Interviewer: The target is a gp53-like domain-containing protein from Enterobacteriaceae.

Target sequence: LAAASGVLSNSGWAKFPLIGGITLIAQWGRWEGGVTSTTYKCDITFPVVFPAACFGVYSSAGVRASDYDYVPVYRTLRQAVSIGYPTKTGVNAQFFLDDTLPGNSRMFTWFAIGY

Starting minibinder sequence: HIKRETFEYKGKEVILILKYDENDDGNPLISAFLLYDGGWFNLTMNEDVLTKEMMKYLLILFVKMSISRKEKELQEKVIELAFEKLDEIWDEIN

Predicted structure:
């Protein structure tokens, strides 16, 4: 059996060879950007390409980037994130502001799995 | 096709939504949304390439990534409801 491999960092990937010649791939990351409208389109590019397909993408709640390390404040400043149709290379998402302070950087974390 | 469960857990509202949708190109999606204790979590699955059983596995991961492991009773209840709603959606689209 082939060995697992990956880049285990804040944005990274891991490959898990399976019996039958299929390799399961997990990928994750952090989207961060300036959000300038109440409905803001976000592009996620996966660290590596899924050779066959992305099964799905999970997202955390959105927050201000300055709040990420402050868990109690994080609970009071969450914003909605919706994930669109995943492709082999990435996915479009939307970040929704709840009319909080414009101009601050925003972020969410994401996780994708496929092969 | 939208299925929603709303219930109370330890004085706080829990909302689980599963829906089937298509993007502008007609590509099918099954999305799960969980709102609990001020959190909003989303899993979007590419229905085109998954069996129902594989989607149930992804829903388990979704719940375990969204609800603290210290709240196992809630995790188990949300998983059960997610399976039920997925079954209902699946029956409607097939």
């Amino acid at each position: 059996l082939a060995a697992a491999s990956g880049v285990l960092s804040n944005s990274g990937w891991a490959k898990f060879p399976l019996i039958g010649g299929i390799t399961l791939i997990a990928q994750w990351g952090r989207w961060e950007g300036g959000v300038t409208s109440t409905t803001y389109k976000c592009d996620i590019t996966f660290p590596v390409v899924f050779p066959a397909a992305c099964f799905g993408v999970y997202s955390s709640a959105g927050v201000r980037a300055s709040d990420y390390d402050y868990v109690p404040v994080y609970r009071t400043l969450r914003q909605a994130v919706s994930i669109g149709y995943p492709t082999k290379t990435g996915v479009n998402a939307q970040f929704f502001l709840d009319d909080t302070l414009p101009g601050n950087s925003r972020m969410f974390t994401w996780f994708a799995i496929g092969y | 096709h939208i299925k929603r469960e709303t219930f109370e857990y330890k004085g706080k509202e829990v909302i689980l939504i599963l829906k089937y949708d298509e993007n502008d190109d007609g590509n099918p999606l099954i999305s799960a949304f969980l709102l609990y204790d001020g959190g909003w979590f989303n899993l979007t699955m590419n229905e085109d390439v998954l069996t129902k059983e594989m989607m149930k596995y992804l829903l388990i991961l979704f719940v375990k990534m969204s609800i603290s492991r210290k709240e196992k009773e809630l995790q188990e209840k949300v998983i059960e409801l997610a399976f039920e709603k997925l079954d209902e959606i699946w029956d409607e689209i097939n």

Designer: All structures and binding effects here are computed by a model, not measured.

Interviewer: What comes of swapping the binder's N to W at position 27, W to V at position 40 and N to W at position 46?

Designer: Predicted binding is greatly reduced. In the parent sequence, N27 rests against target Y85, W40 against target A80, and N46 hydrogen-bonds to target C54, F55 and Y85. The new design has no reliable placement. Tryptophan may be too bulky at 46, but no swap is isolated. All are dropped.

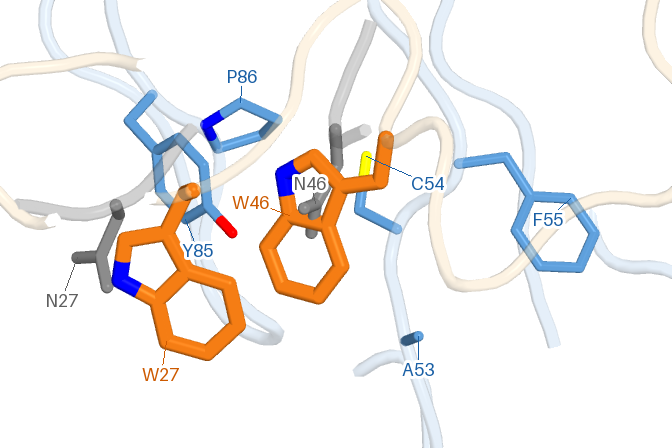
N to W at positions 46 and 27, with old side chains gray, new ones orange, and target residues including F55 and Y85 blue. Throughout, dashed lines are the polar contacts of just the one model drawn; a bond that most other predictions lack is treated as absent in the text.

Interviewer: And N to V at position 27 with N to H at position 42?

Designer: This design is predicted to bind far worse, so the parent sequence stays. Binder N42, on strand 4, pairs backbones with target S59 and hydrogen-bonds to the backbone of target I83. Without a dependable new pose, I cannot say which contacts change.

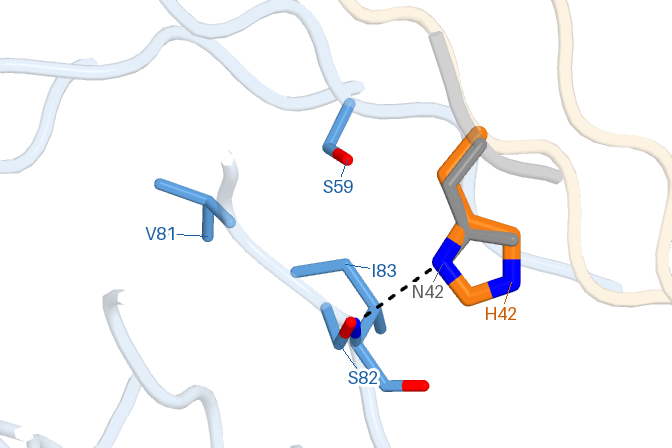
N to H at position 42, beside target S59, S82 and I83.

Interviewer: What about N to V at position 23 and T to M at position 44?

Designer: Predicted affinity is much lower, and neither swap stays. Binder N23 lies against target Y85, while T44 hydrogen-bonds to the backbones of target V57 and I83. Methionine is longer and lacks a hydroxyl, so it may fit poorly, though its placement is uncertain.

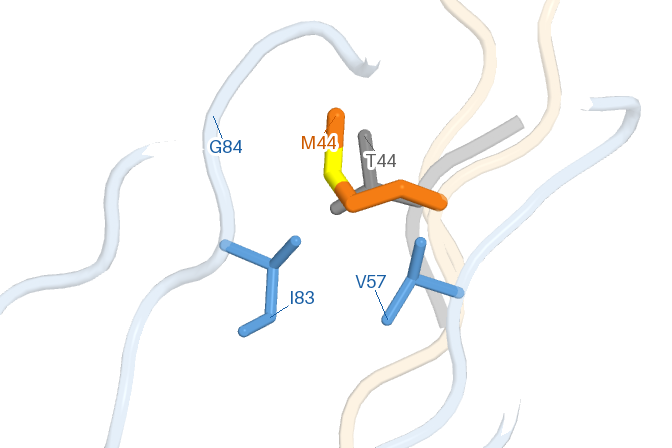
T to M at position 44, near target V57, I83 and G84.

Interviewer: How do W to F at position 40 and F to Y at position 41 fare?

Designer: Predicted binding is improved, and this becomes the parent sequence. On strand 4, F40 keeps the backbone pairing with target A61 and contact with target A80, but loses tryptophan's hydrogen bond to target V81. Binder Y41 sits against target Y58 and S60, as phenylalanine does. Both positions stay aromatic, and the contacts do not explain the gain.

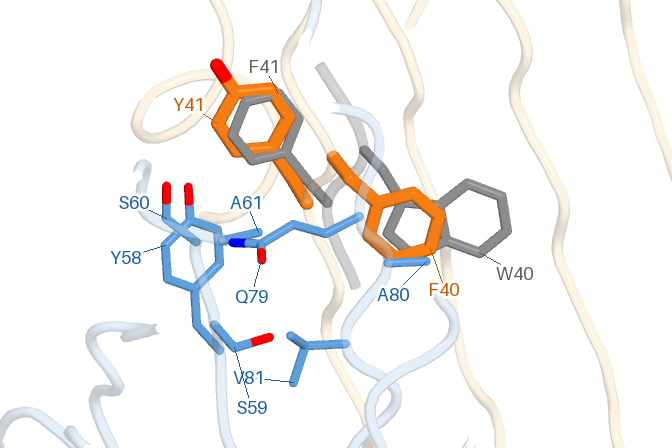
W to F at position 40 and F to Y at position 41, with target Y58, S60, A61 and A80.

Interviewer: Next, N to D at position 23, F to E at position 33 and T to S at position 44?

Designer: Together they are predicted to destabilize the complex, and are discarded. Binder positions 23 and 33 now only graze target Y85 and S82, respectively. Binder S44 retains threonine's contacts and L29 gains one with target G84, but binder N42 loses its hydrogen bond to target I83. The acidic side chains may cover this surface less well.

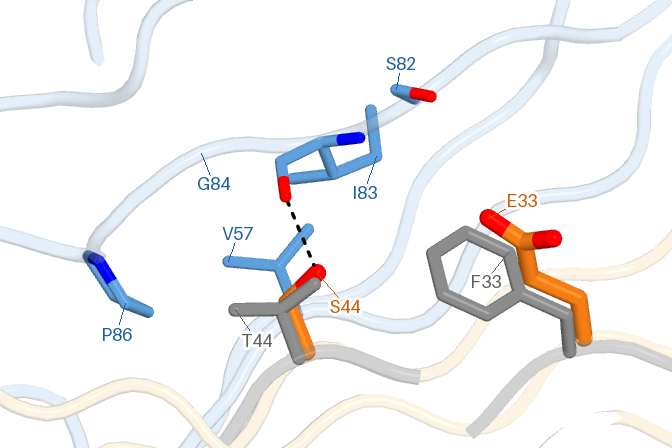
T to S at position 44 and F to E at position 33, with target V57, S82 and I83.

Interviewer: What happens with M to I at position 45 and L to Y at position 58?

Designer: Predicted binding is sharply reduced, so neither is kept. Binder M45, on strand 4, and L58, on helix 1, only brush the target around F55, which does not explain the loss of a reliable pose. The swaps might disturb the binder's own packing.

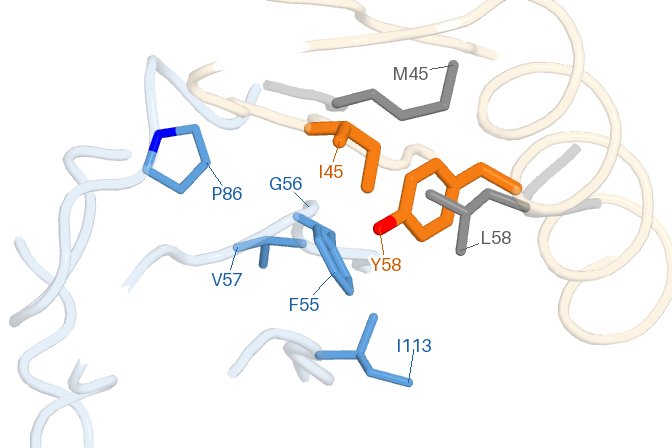
M to I at position 45 and L to Y at position 58, overlaid on the parent pose near target F55, G56 and I113.

Interviewer: And P to A at position 28 with N to H at position 46?

Designer: Predicted affinity is far lower, and the parent sequence stands. Binder P28 hardly reaches target Y85, whereas binder N46 nestles against target F55 and Y85 and hydrogen-bonds to both. Histidine's ring may not reproduce that geometry, but there is no trustworthy pose to check.

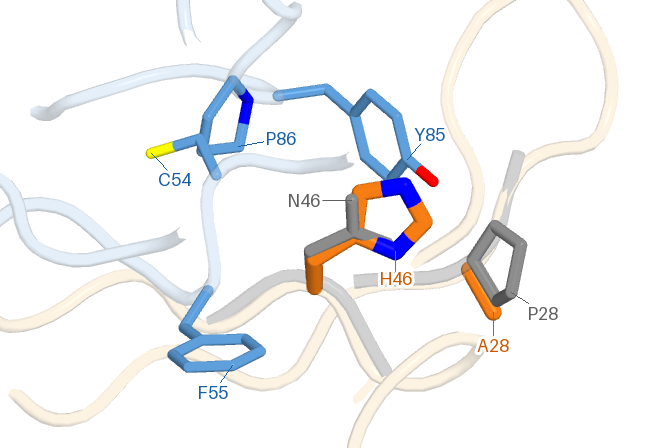
N to H at position 46 and P to A at position 28, with target C54, F55 and Y85.

Interviewer: Suppose P to A at position 28 comes with N to H at position 42 instead?

Designer: That design is predicted to bind worse and is set aside. Binder A28 still skims target Y85. Binder H42 keeps asparagine's contacts and adds target S82, while binder D48 gains a hydrogen bond to target Y85. These added contacts leave the decline unexplained.

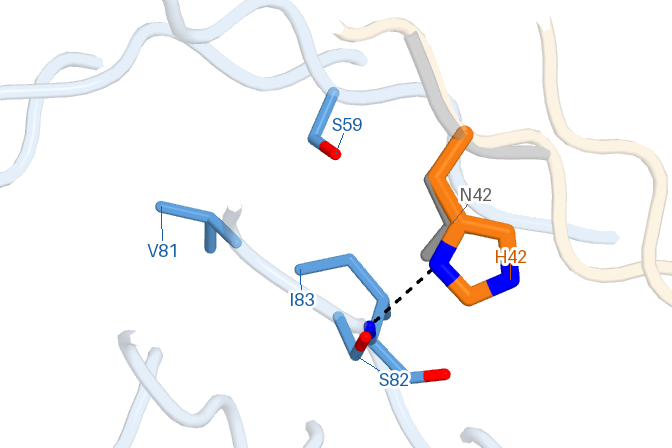
N to H at position 42, among target S59, V81, S82 and I83.

Interviewer: What of N to S at position 27 and F to L at position 33?

Designer: The pair is predicted to destabilize the complex greatly, and is dropped. In the parent sequence, these strand 3 residues lean on target Y85 and S82, respectively. Smaller side chains may not reach as well, though the new arrangement is unresolved.

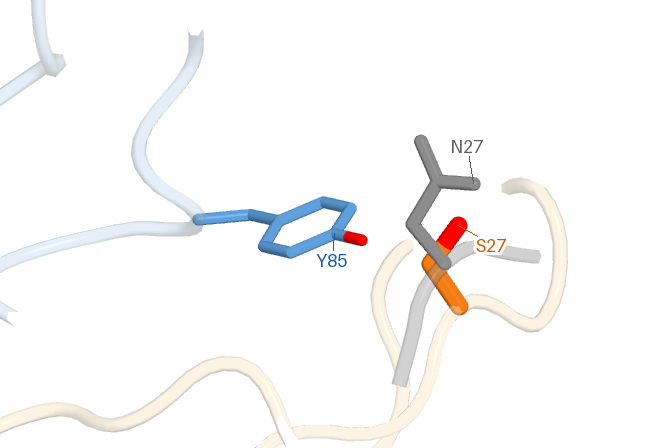
N to S at position 27, beside target Y85.

Interviewer: How about L to M at position 43, L to I at position 50 and F to L at position 62?

Designer: Predicted binding is much reduced, and none carries forward. Binder L43 and F62 press against target Y58, and binder L50 against target F55. The replacements are all hydrophobic, yet no convincing pose emerges, suggesting that shape matters too.

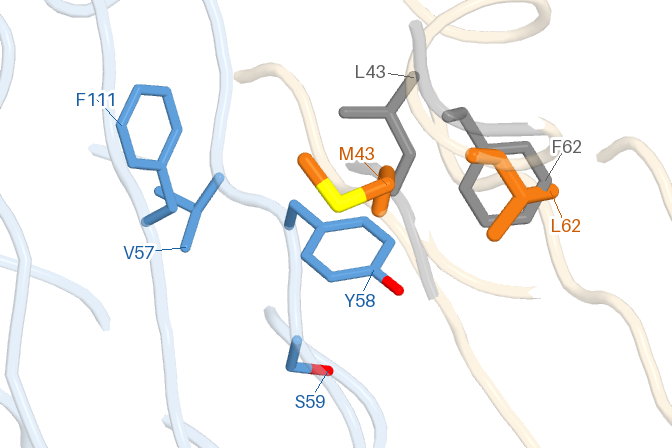
L to M at position 43 and F to L at position 62, overlaid on the parent pose near target Y58 and F111.

Interviewer: And F to W at position 40 with M to Q at position 54?

Designer: Predicted affinity is lower, so the parent sequence remains. Binder W40 makes the same contacts as F40. On helix 1, M54 touches target F55, whereas binder Q54 has no lasting target contact. Losing that nonpolar cover plausibly hurts, though the reversal at 40 may contribute.

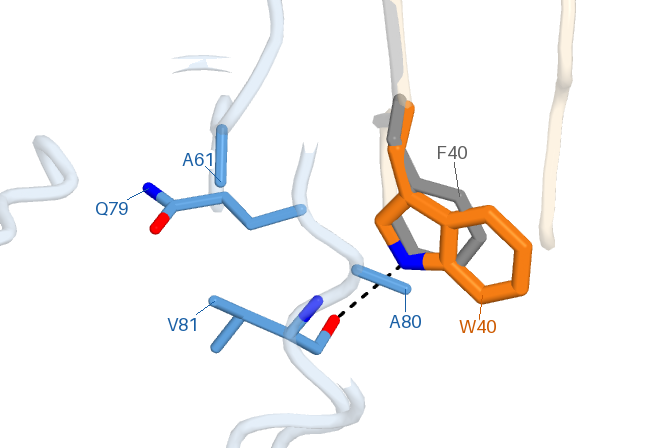
F to W at position 40, with target A61, A80 and V81.

Interviewer: What if F to W at position 40 accompanies M to Y at position 45?

Designer: The design is predicted to bind far worse and is not kept. It cannot be placed reliably, although other designs with W40 can. That casts suspicion on the bulky tyrosine at 45, where methionine only grazes target F55 and G56.

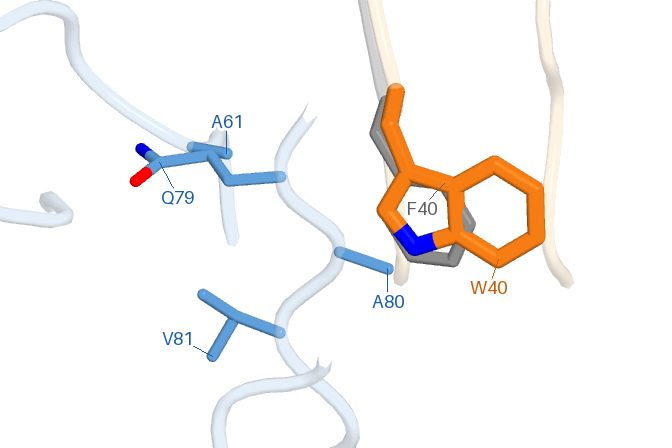
F to W at position 40, overlaid on the parent pose near target A61 and A80.

Interviewer: Then L to A at position 29, N to L at position 46 and M to A at position 65?

Designer: Predicted binding is heavily reduced, and all are discarded. Binder L29 and N46 meet target Y85, and binder M65 meets target Y58. Alanines offer less surface, and leucine's side chain cannot hydrogen-bond. Either could matter, but the new contacts are uncertain.

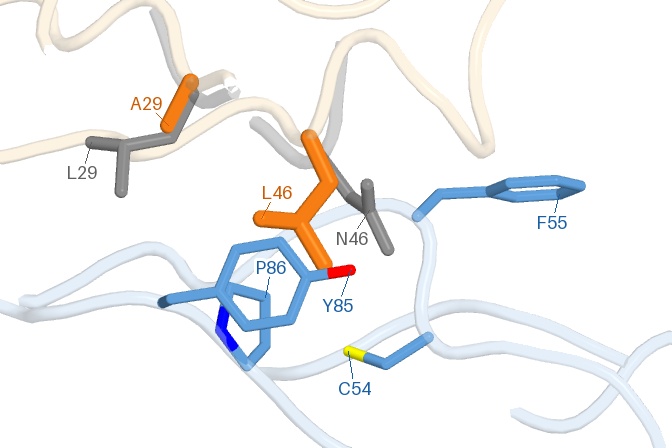
N to L at position 46 and L to A at position 29, overlaid on the parent pose near target F55 and Y85.

Interviewer: What follows from L to A at position 43, M to L at position 45 and L to F at position 58?

Designer: Much lower predicted affinity, leaving the parent sequence in place. Alanine may leave a gap where binder L43 meets target Y58, while the other positions make only glancing contact. With no credible pose, that remains an inference.

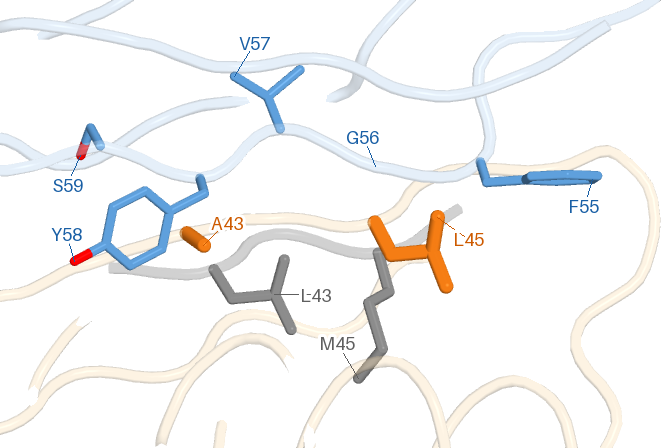
L to A at position 43 and M to L at position 45, overlaid on the parent pose near target F55 and Y58.

Interviewer: And N to Q at position 42, T to V at position 44 and L to M at position 50?

Designer: Predicted binding is reduced, so these are dropped. Binder Q42 keeps its bonds and adds contact with target S82, and binder M50 still meets target F55. Binder V44 keeps its backbone pairing and reaches target P86, but loses the hydrogen bond to target I83. The missing hydroxyl may be the cost.

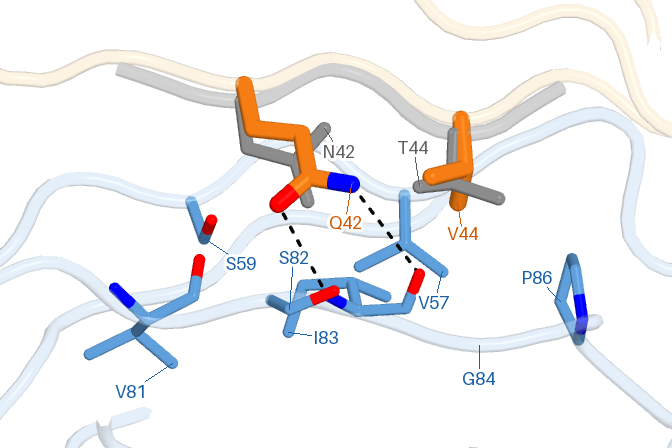
N to Q at position 42 and T to V at position 44, with target S82, I83 and P86.

Interviewer: How does L to K at position 43 do with L to F at position 50?

Designer: They are predicted to destabilize the complex severely, and neither stays. The leucines lie against target Y58 and F55, respectively. Lysine could bury a charge and phenylalanine could crowd the binder's loop, but the pose is too uncertain to tell.

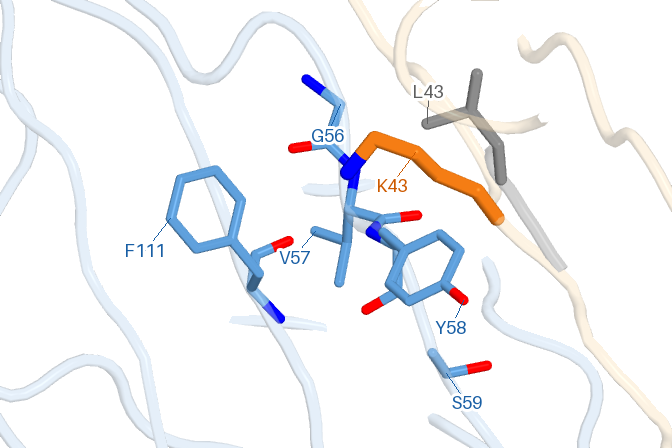
L to K at position 43, overlaid on the parent pose near target Y58 and F111.

Interviewer: What about L to S at position 29, F to Y at position 33 and D to N at position 91?

Designer: This design is predicted to bind better and becomes the parent sequence. On strand 3, Y33 keeps contact with target S82 and adds a hydrogen bond, while binder S29 only brushes target Y85. Binder D48 now hydrogen-bonds to that tyrosine, and binder N46 reaches target P86. Position 91, on helix 2, has no persistent target contact either way. The new polar contacts may outweigh the lost leucine packing, but no single swap can be credited.

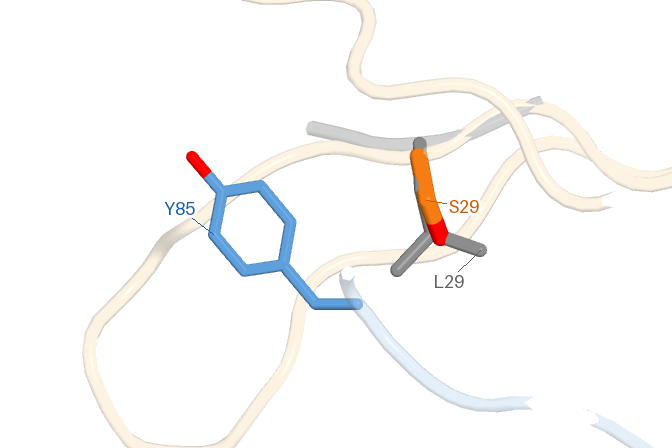
L to S at position 29, beside target Y85.

Interviewer: Which design is best overall?

Designer: That one, with far higher predicted affinity than the start and a confidently modelled interface. It carries S29, Y33, F40, Y41 and N91.

Final sequence: HIKRETFEYKGKEVILILKYDENDDGNPSISAYLLYDGGFYNLTMNEDVLTKEMMKYLLILFVKMSISRKEKELQEKVIELAFEKLDEIWNEIN

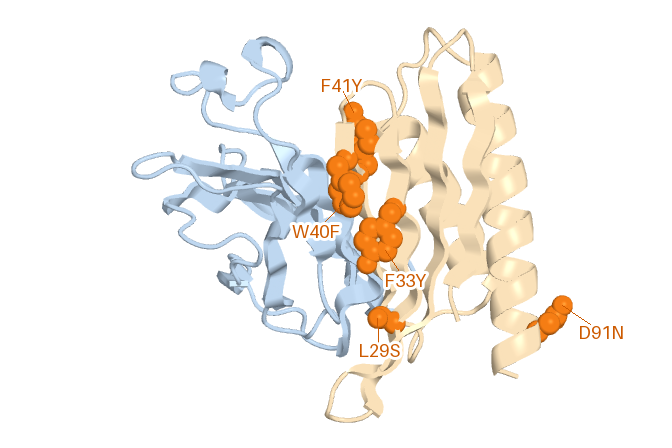
The final complex, with the target pale blue, the binder pale orange, and side chains that differ from the start as orange spheres.

Interviewer: So what does this target want from a binder?

Designer: The predictions favor a strand whose positions 40, 42, 44 and 46 pair backbones with target A61, S59, V57 and F55. The preferred binder side chains are aromatic at 40 and 41, and compact and polar at N42, T44 and N46. Target Y58 is best surrounded by binder Y41 and the hydrophobic L43, F62 and M65, with a hydrogen bond from S66. Target F55 takes nonpolar cover from binder V49, L50 and M54. Binder Y33 and D48 supply hydrogen bonds to target S82 and Y85.

The predictions disfavor replacing binder N46, enlarging N42, removing the hydroxyl at 44, shrinking or charging L43, making 54 polar, and reshaping M45 or L58 despite their light contact. Since every swap comes with others, these preferences are inferred from combinations.